The target is copper resistance protein NlpE from Sphingomonadales.

Target sequence: MRLPATVSLITLAALAACQQAPTEPTAPVEPAATTAATAATPAPDGAHNSRNSVDWAGRYIGTLPCASCPGIDTVLTLADNGTYTLEETYREQAEGTMAPVTGKFTWSADGSIITLDDAADGAAYKVGEGQLSRLGEGGAEVTGAMARDYVLTKQG

Starting binder sequence: QPLPKLTVFRNKNRPGEVDILLEKDGNAIIMTIKVNPDGSREVTARPKSPFKISREDLKEIVKELKKEGLLPKNIDVDVIDPDGKKTRKFINQ

Predicted starting complex, target first:
């Protein structure tokens, strides 16, 4: 198996010098819809998303993958008021039971993803029917053979 | 063929640790990089059954992580096979 060079973290080189550069002449930006050619697909009703259509509040349980241990027993509880409690136990490790973390979560604009606050490192989950799918940095979804291993299932 | 997908996870409850999921062609490897207080790094790799990581696969993964400064040039990697057998592999790159 090969990691592609472009996937590697090589692109860390350039920063800071960003890019206030007005990359374009101040051509007038037409606010008018222009080439939204994909408008042919009926957009889902914006009111039908996980936030407003799924019974998402509750207690979710799963065992997440761990390279240095057999697994991370995880309990994430979401409250209706937008707070959470996260409990993690690293199996077969001394002091593997972590102190519970509490904080607030926010919804993505499309109502499909929750993101925990800095107390939980901004961990993000895609919200589905009775389940939360843990996302990686940048909202990356696990879609391959391990996808089921990153799912927390609602208790009850 | 699509490039391997790499997903990074961080855990504030375990500072200095980062988990990396690598997936390609139905195979998966979980890795943890832990930075100890003395600055040394511990690297563990756990291939998902039925995949058993080859030395060449491991060398390529370590090579990419070194490019980003995440690993030193020489590193021991603890590999935990799907049957639970642990071996330690020295990678010099």
């Amino acid at each position: 198996m090969r990691l592609p060079a472009t996937v590697s973290l090589i692109t860390l080189a350039a920063l800071a010098a960003c890019q206030q550069a007005p990359t374009e002449p101040t051509a007038p930006v037409e606010p008018a819809a222009t080439t939204a050619a994909t408008a042919a697909t009926p957009a889902p009703d914006g009111a039908h998303n996980s936030r407003n259509s799924v019974d998402w509040a509750g207690r979710y349980i799963g065992t997440l993958p761990c390279a240095s241990c057999p697994g991370i027993d995880t309990v994430l509880t979401l409250a209706d008021n937008g707070t959470y409690t996260l409990e993690e136990t690293y199996r077969e490790q001394a002091e593997g039971t972590m102190a519970p973390v509490t904080g607030k979560f926010t919804w993505s604009a499309d109502g499909s993803i929750i993101t925990l606050d800095d107390a939980a490192d901004g961990a993000a989950y895609k919200v589905g029917e009775g389940q939360l799918s843990r996302l990686g940095e940048g909202g990356a979804e696990v879609t391959g053979a391990m996808a089921r291993d990153y799912v927390l299932t609602k208790q009850g | 063929q699509p490039l391997p997908k790499l997903t990074v996870f961080r855990n504030k409850n375990r500072p200095g640790e980062v988990d990396i999921l690598l997936e390609k062609d139905g195979n998966a490897i979980i890795m943890t990089i832990k930075v100890n207080p003395d600055g040394s790094r511990e690297v563990t790799a756990r291939p998902k059954s039925p995949f058993k990581i080859s030395r060449e696969d491991l060398k390529e993964i370590v090579k990419e992580l070194k490019k980003e400064g995440l690993l030193p040039k020489n590193i021991d990697v603890d590999v935990i096979d799907p049957d639970g057998k642990k071996t330690r592999k020295f990678i010099n790159q």

All structures and binding effects described here are computed predictions, with no laboratory measurement behind them.

Problem. The starting binder is the first baseline. What does R14L/T32Y, in a loop and strand 3 respectively, do to it?

Solution. Predicted binding is about the same, so the baseline stays. Binder R14 lies against target Y90 and M98 and hydrogen-bonds to Q93, whereas leucine finds no lasting partner. Y32, like the threonine before it, only grazes target A67. The binder repositions and its N11 engages target D121 more closely, which may offset the loss.

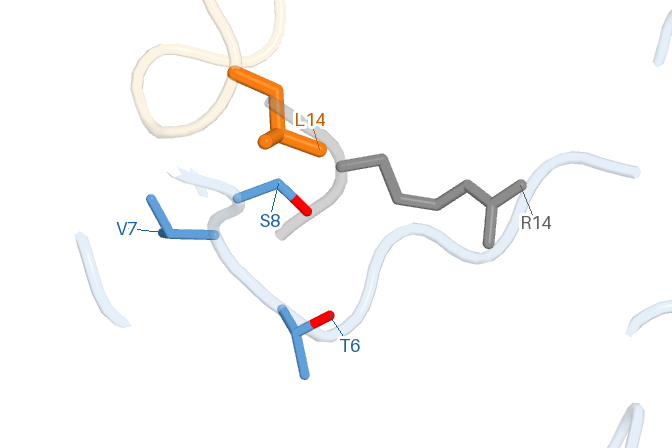
R14L near target T6, V7 and S8, with the old binder overlaid on the new pose, the old side chain gray, the new one orange and target residues blue. Each close-up shows one of several predicted models, with close polar atoms joined by dashes; the description keeps to bonds found in a majority of the models.

Problem. How does K12S/T32S, again in the loop and strand 3, compare?

Solution. The variant is predicted to bind about as well and is not kept. Binder K12 hydrogen-bonds to target D118 and D121, while serine simply rests against A120 and D121. Position 32 stays marginal. The long, charged side chain at 12 appears dispensable here.

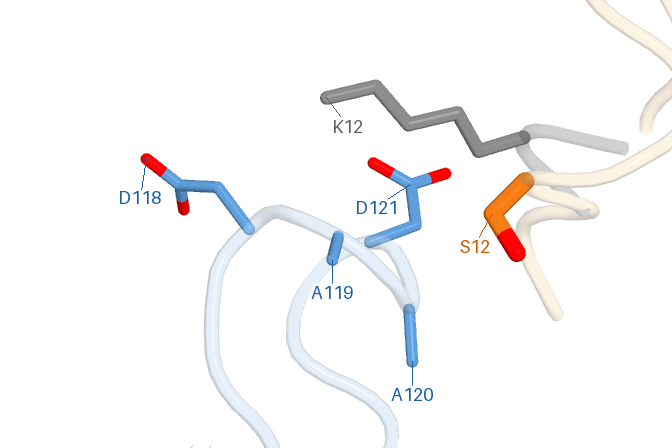
K12S with target D118, A119, A120 and D121.

Problem. What follows from R14K in the loop together with L21F in strand 2?

Solution. R14K/L21F is predicted to bind more weakly and is dropped. Binder K14 keeps target Y90 but loses M98 and Q93. F21 meets the same target patch as leucine (V142, M146 and Y150), but binder E23 loses its hydrogen bonds to the nearby backbone. Since R14 was replaceable earlier, crowding by the ring is a plausible cause, though neither swap is tested alone.

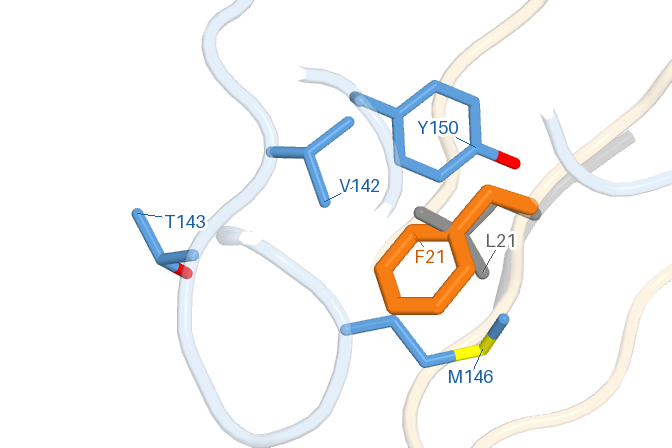
L21F with target V142, T143, M146 and Y150.

Problem. P4I/D19H alters the binder's N-terminal loop and strand 2. Does it matter?

Solution. Predicted binding hardly changes, and the baseline stands. Binder P4 only brushes target L3, as D19 does target P65, and neither replacement holds a contact. The binder settles differently, but these positions seem to have had little to lose.

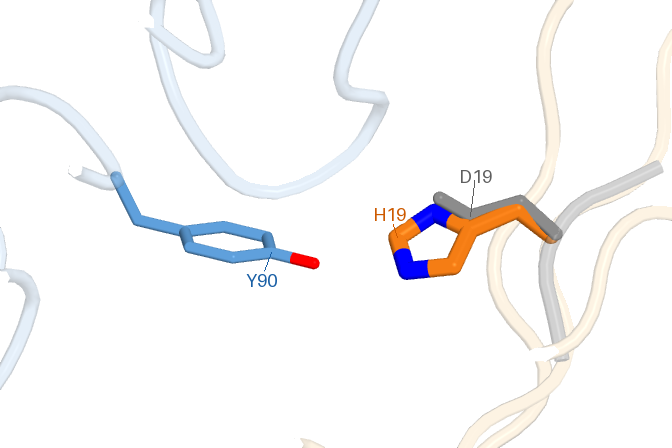
D19H with target Y90, the old binder overlaid on the new pose.

Problem. What is the effect of D57E alone, in the binder's helix?

Solution. It makes a poorer predicted binder and is discarded. Neither acid has a persistent contact with the target, so direct contacts do not explain this. The binder does move, and its E23 loses a hydrogen bond to the target's A145 backbone.

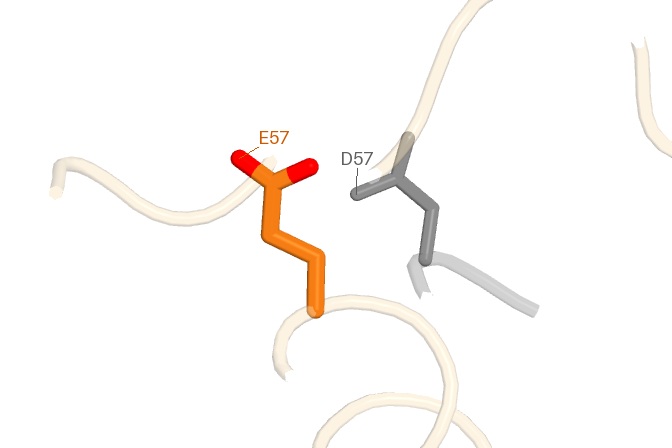
D57E, with the old binder overlaid on the new pose and no target residue near enough to draw.

Problem. How does the binder fare with K24E/K67I, in strand 2 and the helix?

Solution. It is predicted to bind much more weakly, so the baseline is unchanged. Neither position engages the target before or after. The swaps make the binder's net charge more negative, which might disfavor a target site with many acidic residues, but the contacts offer no explanation.

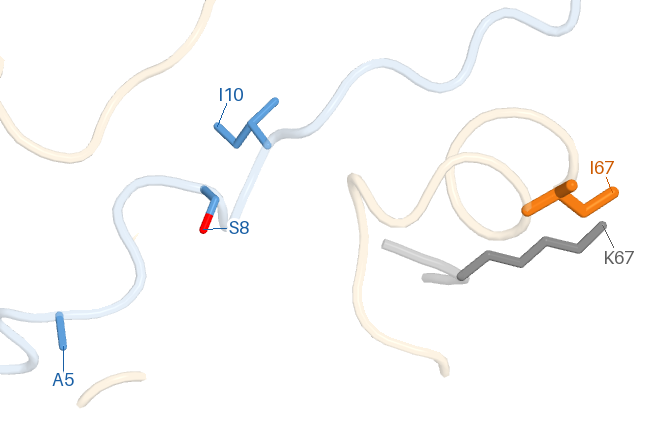
K67I with target A5, S8 and I10.

Problem. Both swaps in D57P/K67H lie in the helix. What happens?

Solution. This pair is predicted to bind worse and is set aside. Again neither position holds the target. The binder reorients, its I80 reaching target S68 while its E23 lets go of A145. Proline can disturb a helix, but even glutamate at 57 was unfavorable, so the cause remains open.

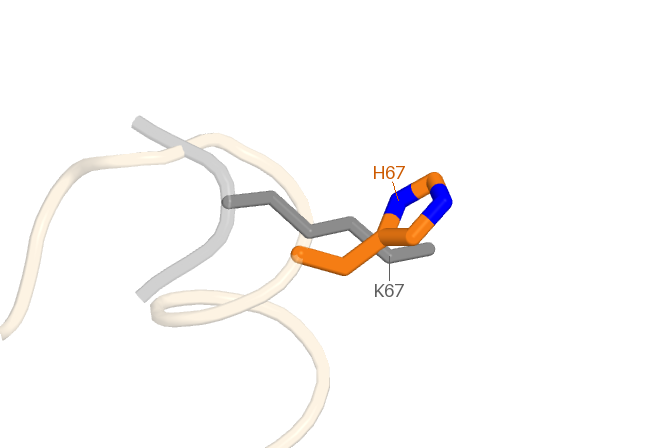
D57P/K67H shown at K67H, with the old binder overlaid on the new pose and no target residue in range.

Problem. What does D19N/L22F, both in strand 2, bring?

Solution. It is predicted to bind more tightly and becomes the baseline. Binder N19 lightly touches target P65, C66, A67 and I72, where aspartate brushed only P65. Position 22 stays off the interface. Binder T32 now sits against target A67 and S68 and hydrogen-bonds to the A67 backbone, although E23 and R46 give up backbone bonds. A neutral amide may suit this largely nonpolar patch better than an acid, but F22 could also contribute.

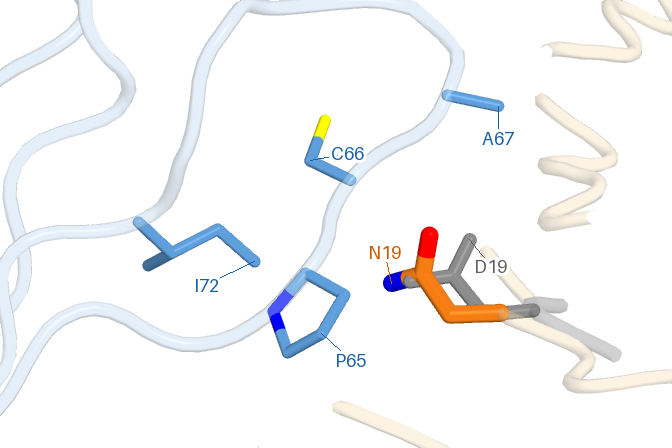
D19N with target P65, C66, A67 and I72.

Problem. How does N19E/R46V, in strands 2 and 4, compare with this baseline?

Solution. The variant is a far poorer predicted binder and is not adopted. Binder E19 gains contact with target C66 and a hydrogen bond to the A67 backbone. However, R46 lay against A67 and bonded to its backbone, and valine scarcely reaches it. Binder T32 loses its bond there too. Removing arginine, a good donor to backbone carbonyls, and restoring an acid may both be costly.

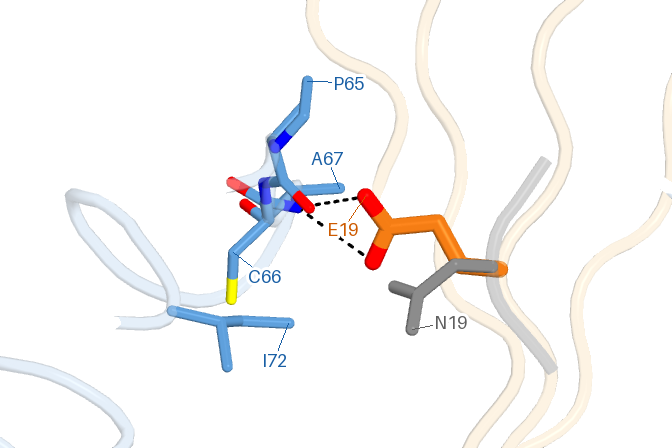
N19E with target P65, C66, A67 and I72.

Problem. What comes of L21A in strand 2 combined with K48R in a loop?

Solution. L21A/K48R is predicted to bind worse, and the baseline holds. Binder R48 preserves lysine's contact with target M146 and its salt bridge to D149. A21 still touches target M146 and Y150 but falls short of V142, and several hydrogen bonds vanish elsewhere. An underfilled hydrophobic patch is the likelier cause.

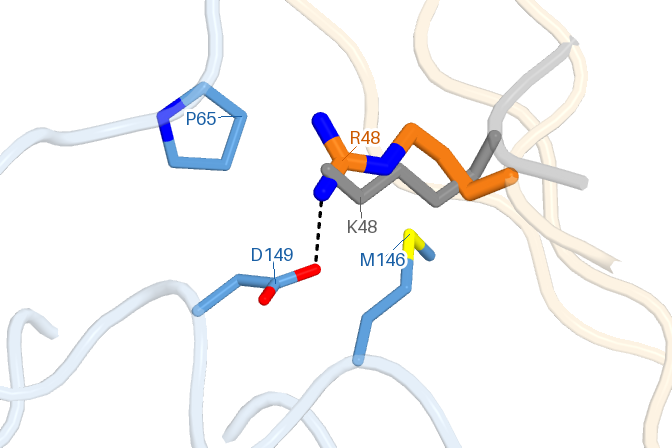
K48R with target P65, M146 and D149.

Problem. N11Y/K34H changes a loop and strand 3. With what result?

Solution. Predicted binding is essentially level, so neither swap is retained. Binder N11 hydrogen-bonds to target E88, Y90 and D121, while tyrosine only skims that region. H34 loses lysine's faint contact with target S68 and Q93. Exposed hydrogen bonds compete with water, which may be why losing them costs so little.

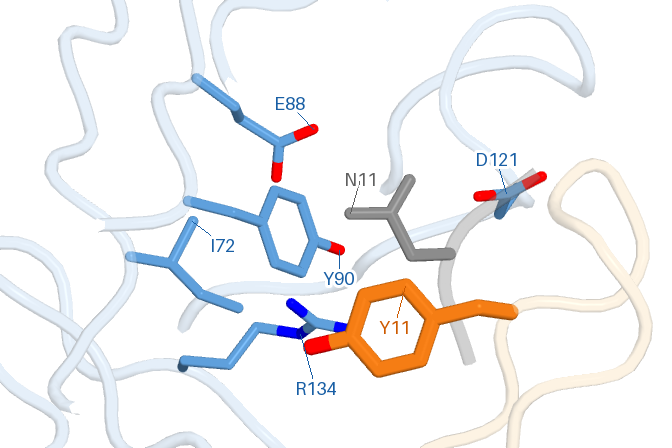
N11Y with target I72, E88, Y90, D121 and R134.

Problem. I30V removes a single carbon in strand 3. What is its effect?

Solution. I30V is a better predicted binder and is carried forward. Valine rests on target P65, C66 and A67, just as isoleucine does. Elsewhere, binder N13 loses its hydrogen bond to target E88, and binder K48 its salt bridge to D149. These changes do not explain the gain, though the smaller side chain may fit this target loop more comfortably.

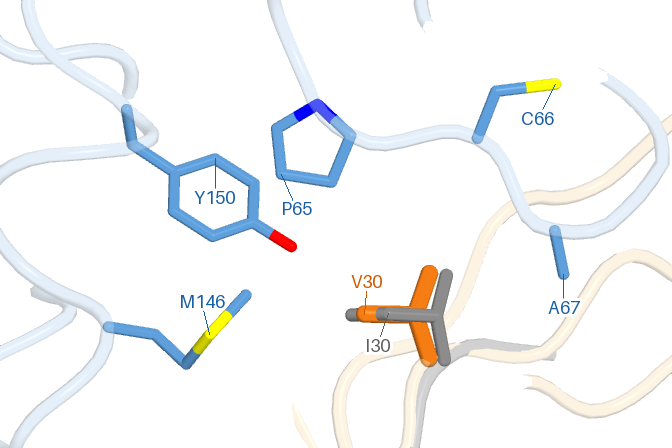
I30V with target P65, C66, A67, M146 and Y150.

Problem. What happens with F9Q/R14F, in strand 1 and the following loop?

Solution. The pair is predicted to bind far worse and is dropped. No reliable complex emerges, so new contacts cannot be read. In the baseline, binder F9 lies across target R134, L135, G136 and Y150, and binder R14 meets Y90, Q93 and M98. Given that leucine was tolerated at 14, losing the F9 ring is the stronger suspect.

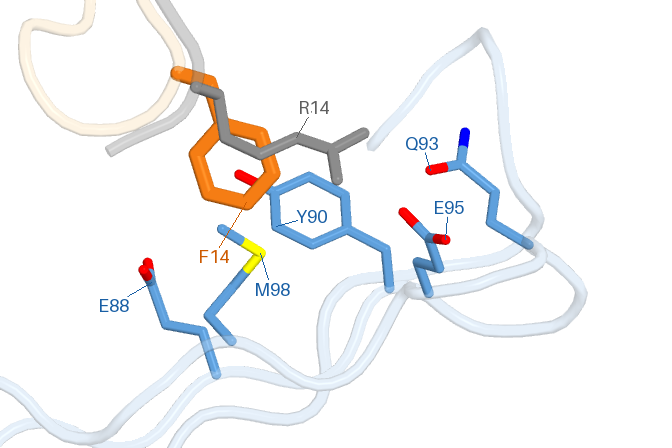
R14F with target E88, Y90, Q93, E95 and M98, the variant overlaid on the earlier design's pose.

Problem. How does T7Y/N11R, in the same strand and loop, perform?

Solution. It is predicted to bind about equally, leaving the baseline in place. Where threonine made glancing contact, binder Y7 covers target A140, E141 and V142 and hydrogen-bonds to the E141 backbone, while binder K5 loses its own bond there. R11 trades asparagine's hydrogen bonds for salt bridges to target E88 and D121. Gains and losses seem to cancel.

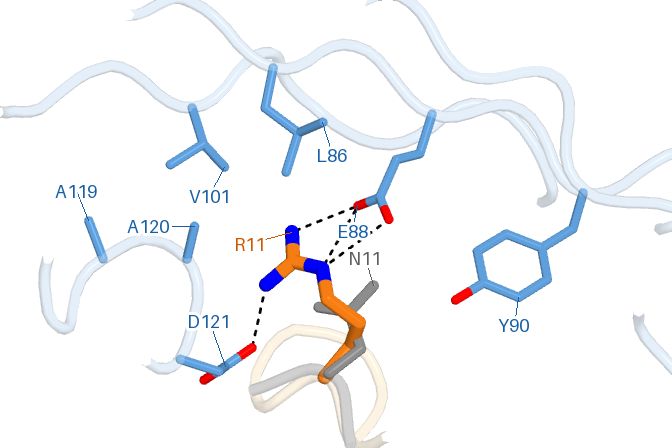
N11R with target L86, E88, Y90, V101, A119, A120 and D121.

Problem. What does L21K/T32S, in strands 2 and 3, do?

Solution. This variant is predicted to bind much more weakly and is discarded. It cannot be placed on the target with any certainty. Lysine would bring a charge to target V142, M146 and Y150, where binder L21 sits, and this is probably the main penalty. T32S was tolerated earlier, but binder T32 has since engaged target A67 and S68, so it may share the blame.

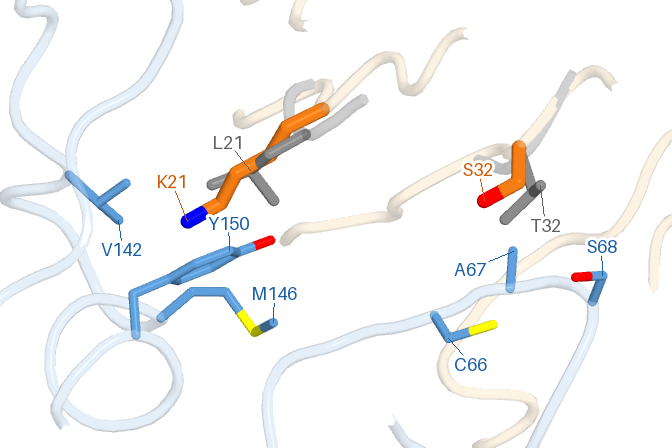
L21K/T32S with target C66, A67, S68, V142, M146 and Y150, the variant overlaid on the earlier design's pose.

Problem. What is the consequence of R10Q alone, just after strand 1?

Solution. R10Q is a much poorer predicted binder and is not kept. Binder R10 lies along target E137 and forms a salt bridge with it, and with glutamine no dependable binding mode appears. Glutamine can hydrogen-bond but carries no charge, suggesting that the ion pair anchors this loop.

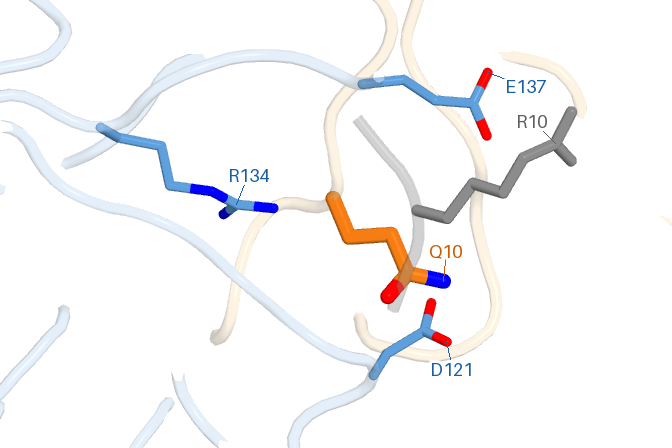
R10Q with target D121, R134 and E137, the variant overlaid on the earlier design's pose.

Problem. How does T7I/L71V, in strand 1 and a loop beyond the helix, turn out?

Solution. It is predicted to bind better and becomes the baseline. Binder I7 settles against target A140 and V142, which threonine only brushed, while position 71 stays off the interface. Binder E23 now contacts target G144 and hydrogen-bonds to the A145 and M146 backbone. Isoleucine plausibly suits this nonpolar spot while keeping threonine's strand-friendly branching, though L71V may help indirectly.

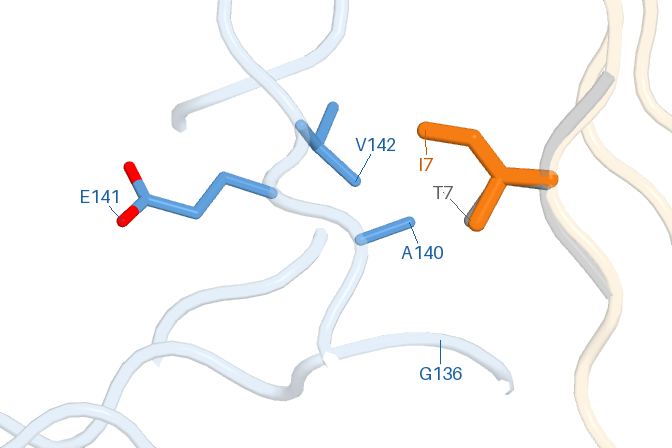
T7I with target G136, A140, E141 and V142.

Problem. What results from F9R/R14A, in strand 1 and the following loop?

Solution. The pair is predicted to bind far worse, and the baseline remains. The modelled complex is too uncertain to interpret. Arginine at binder position 9 would replace a flat ring with a positive charge beside target R134, and alanine at 14 is too short for arginine's former contacts. As with F9Q/R14F, losing phenylalanine is the likelier cause, though it is never isolated.

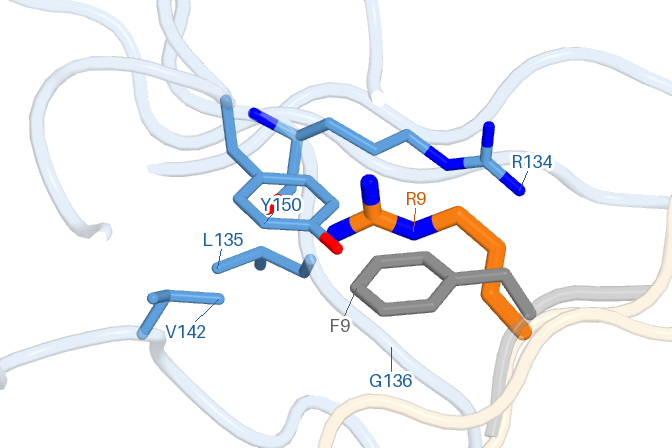
F9R with target R134, L135, G136, V142 and Y150, the variant overlaid on the earlier design's pose.

The best design carries T7I/D19N/L22F/I30V/L71V. It is predicted to bind far more tightly than the starting binder, with a confidently modelled interface.

Final binder sequence: QPLPKLIVFRNKNRPGEVNILFEKDGNAIVMTIKVNPDGSREVTARPKSPFKISREDLKEIVKELKKEGLVPKNIDVDVIDPDGKKTRKFINQ

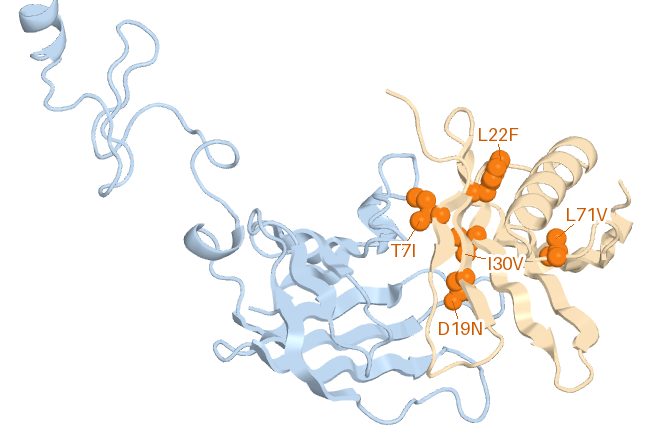
The final complex, with the target pale blue, the binder pale orange and side chains that differ from the start as orange spheres.

The predictions favor a binder that covers the target's A140, V142, M146 and Y150 with well-sized hydrophobic side chains: isoleucine at 7, phenylalanine at 9 and leucine at 21. Beside them, binder V8 pairs with the backbone of target E137, and R10 supplies a positive partner for its side chain. Against target P65 to C69, they favor a compact valine at 30, a neutral asparagine at 19, and the backbone hydrogen bonds of binder T32 and R46. Binder positions 11, 12 and 14 appear more forgiving.

The predictions argue against removing the charge at 10 and, on evidence from paired swaps, against polar residues at 9, a smaller, bulkier or charged residue at 21, and an acid at 19 combined with loss of R46. Swaps at binder positions 24, 57 and 67 also occur only in poorer predicted binders, so even residues away from the interface call for care.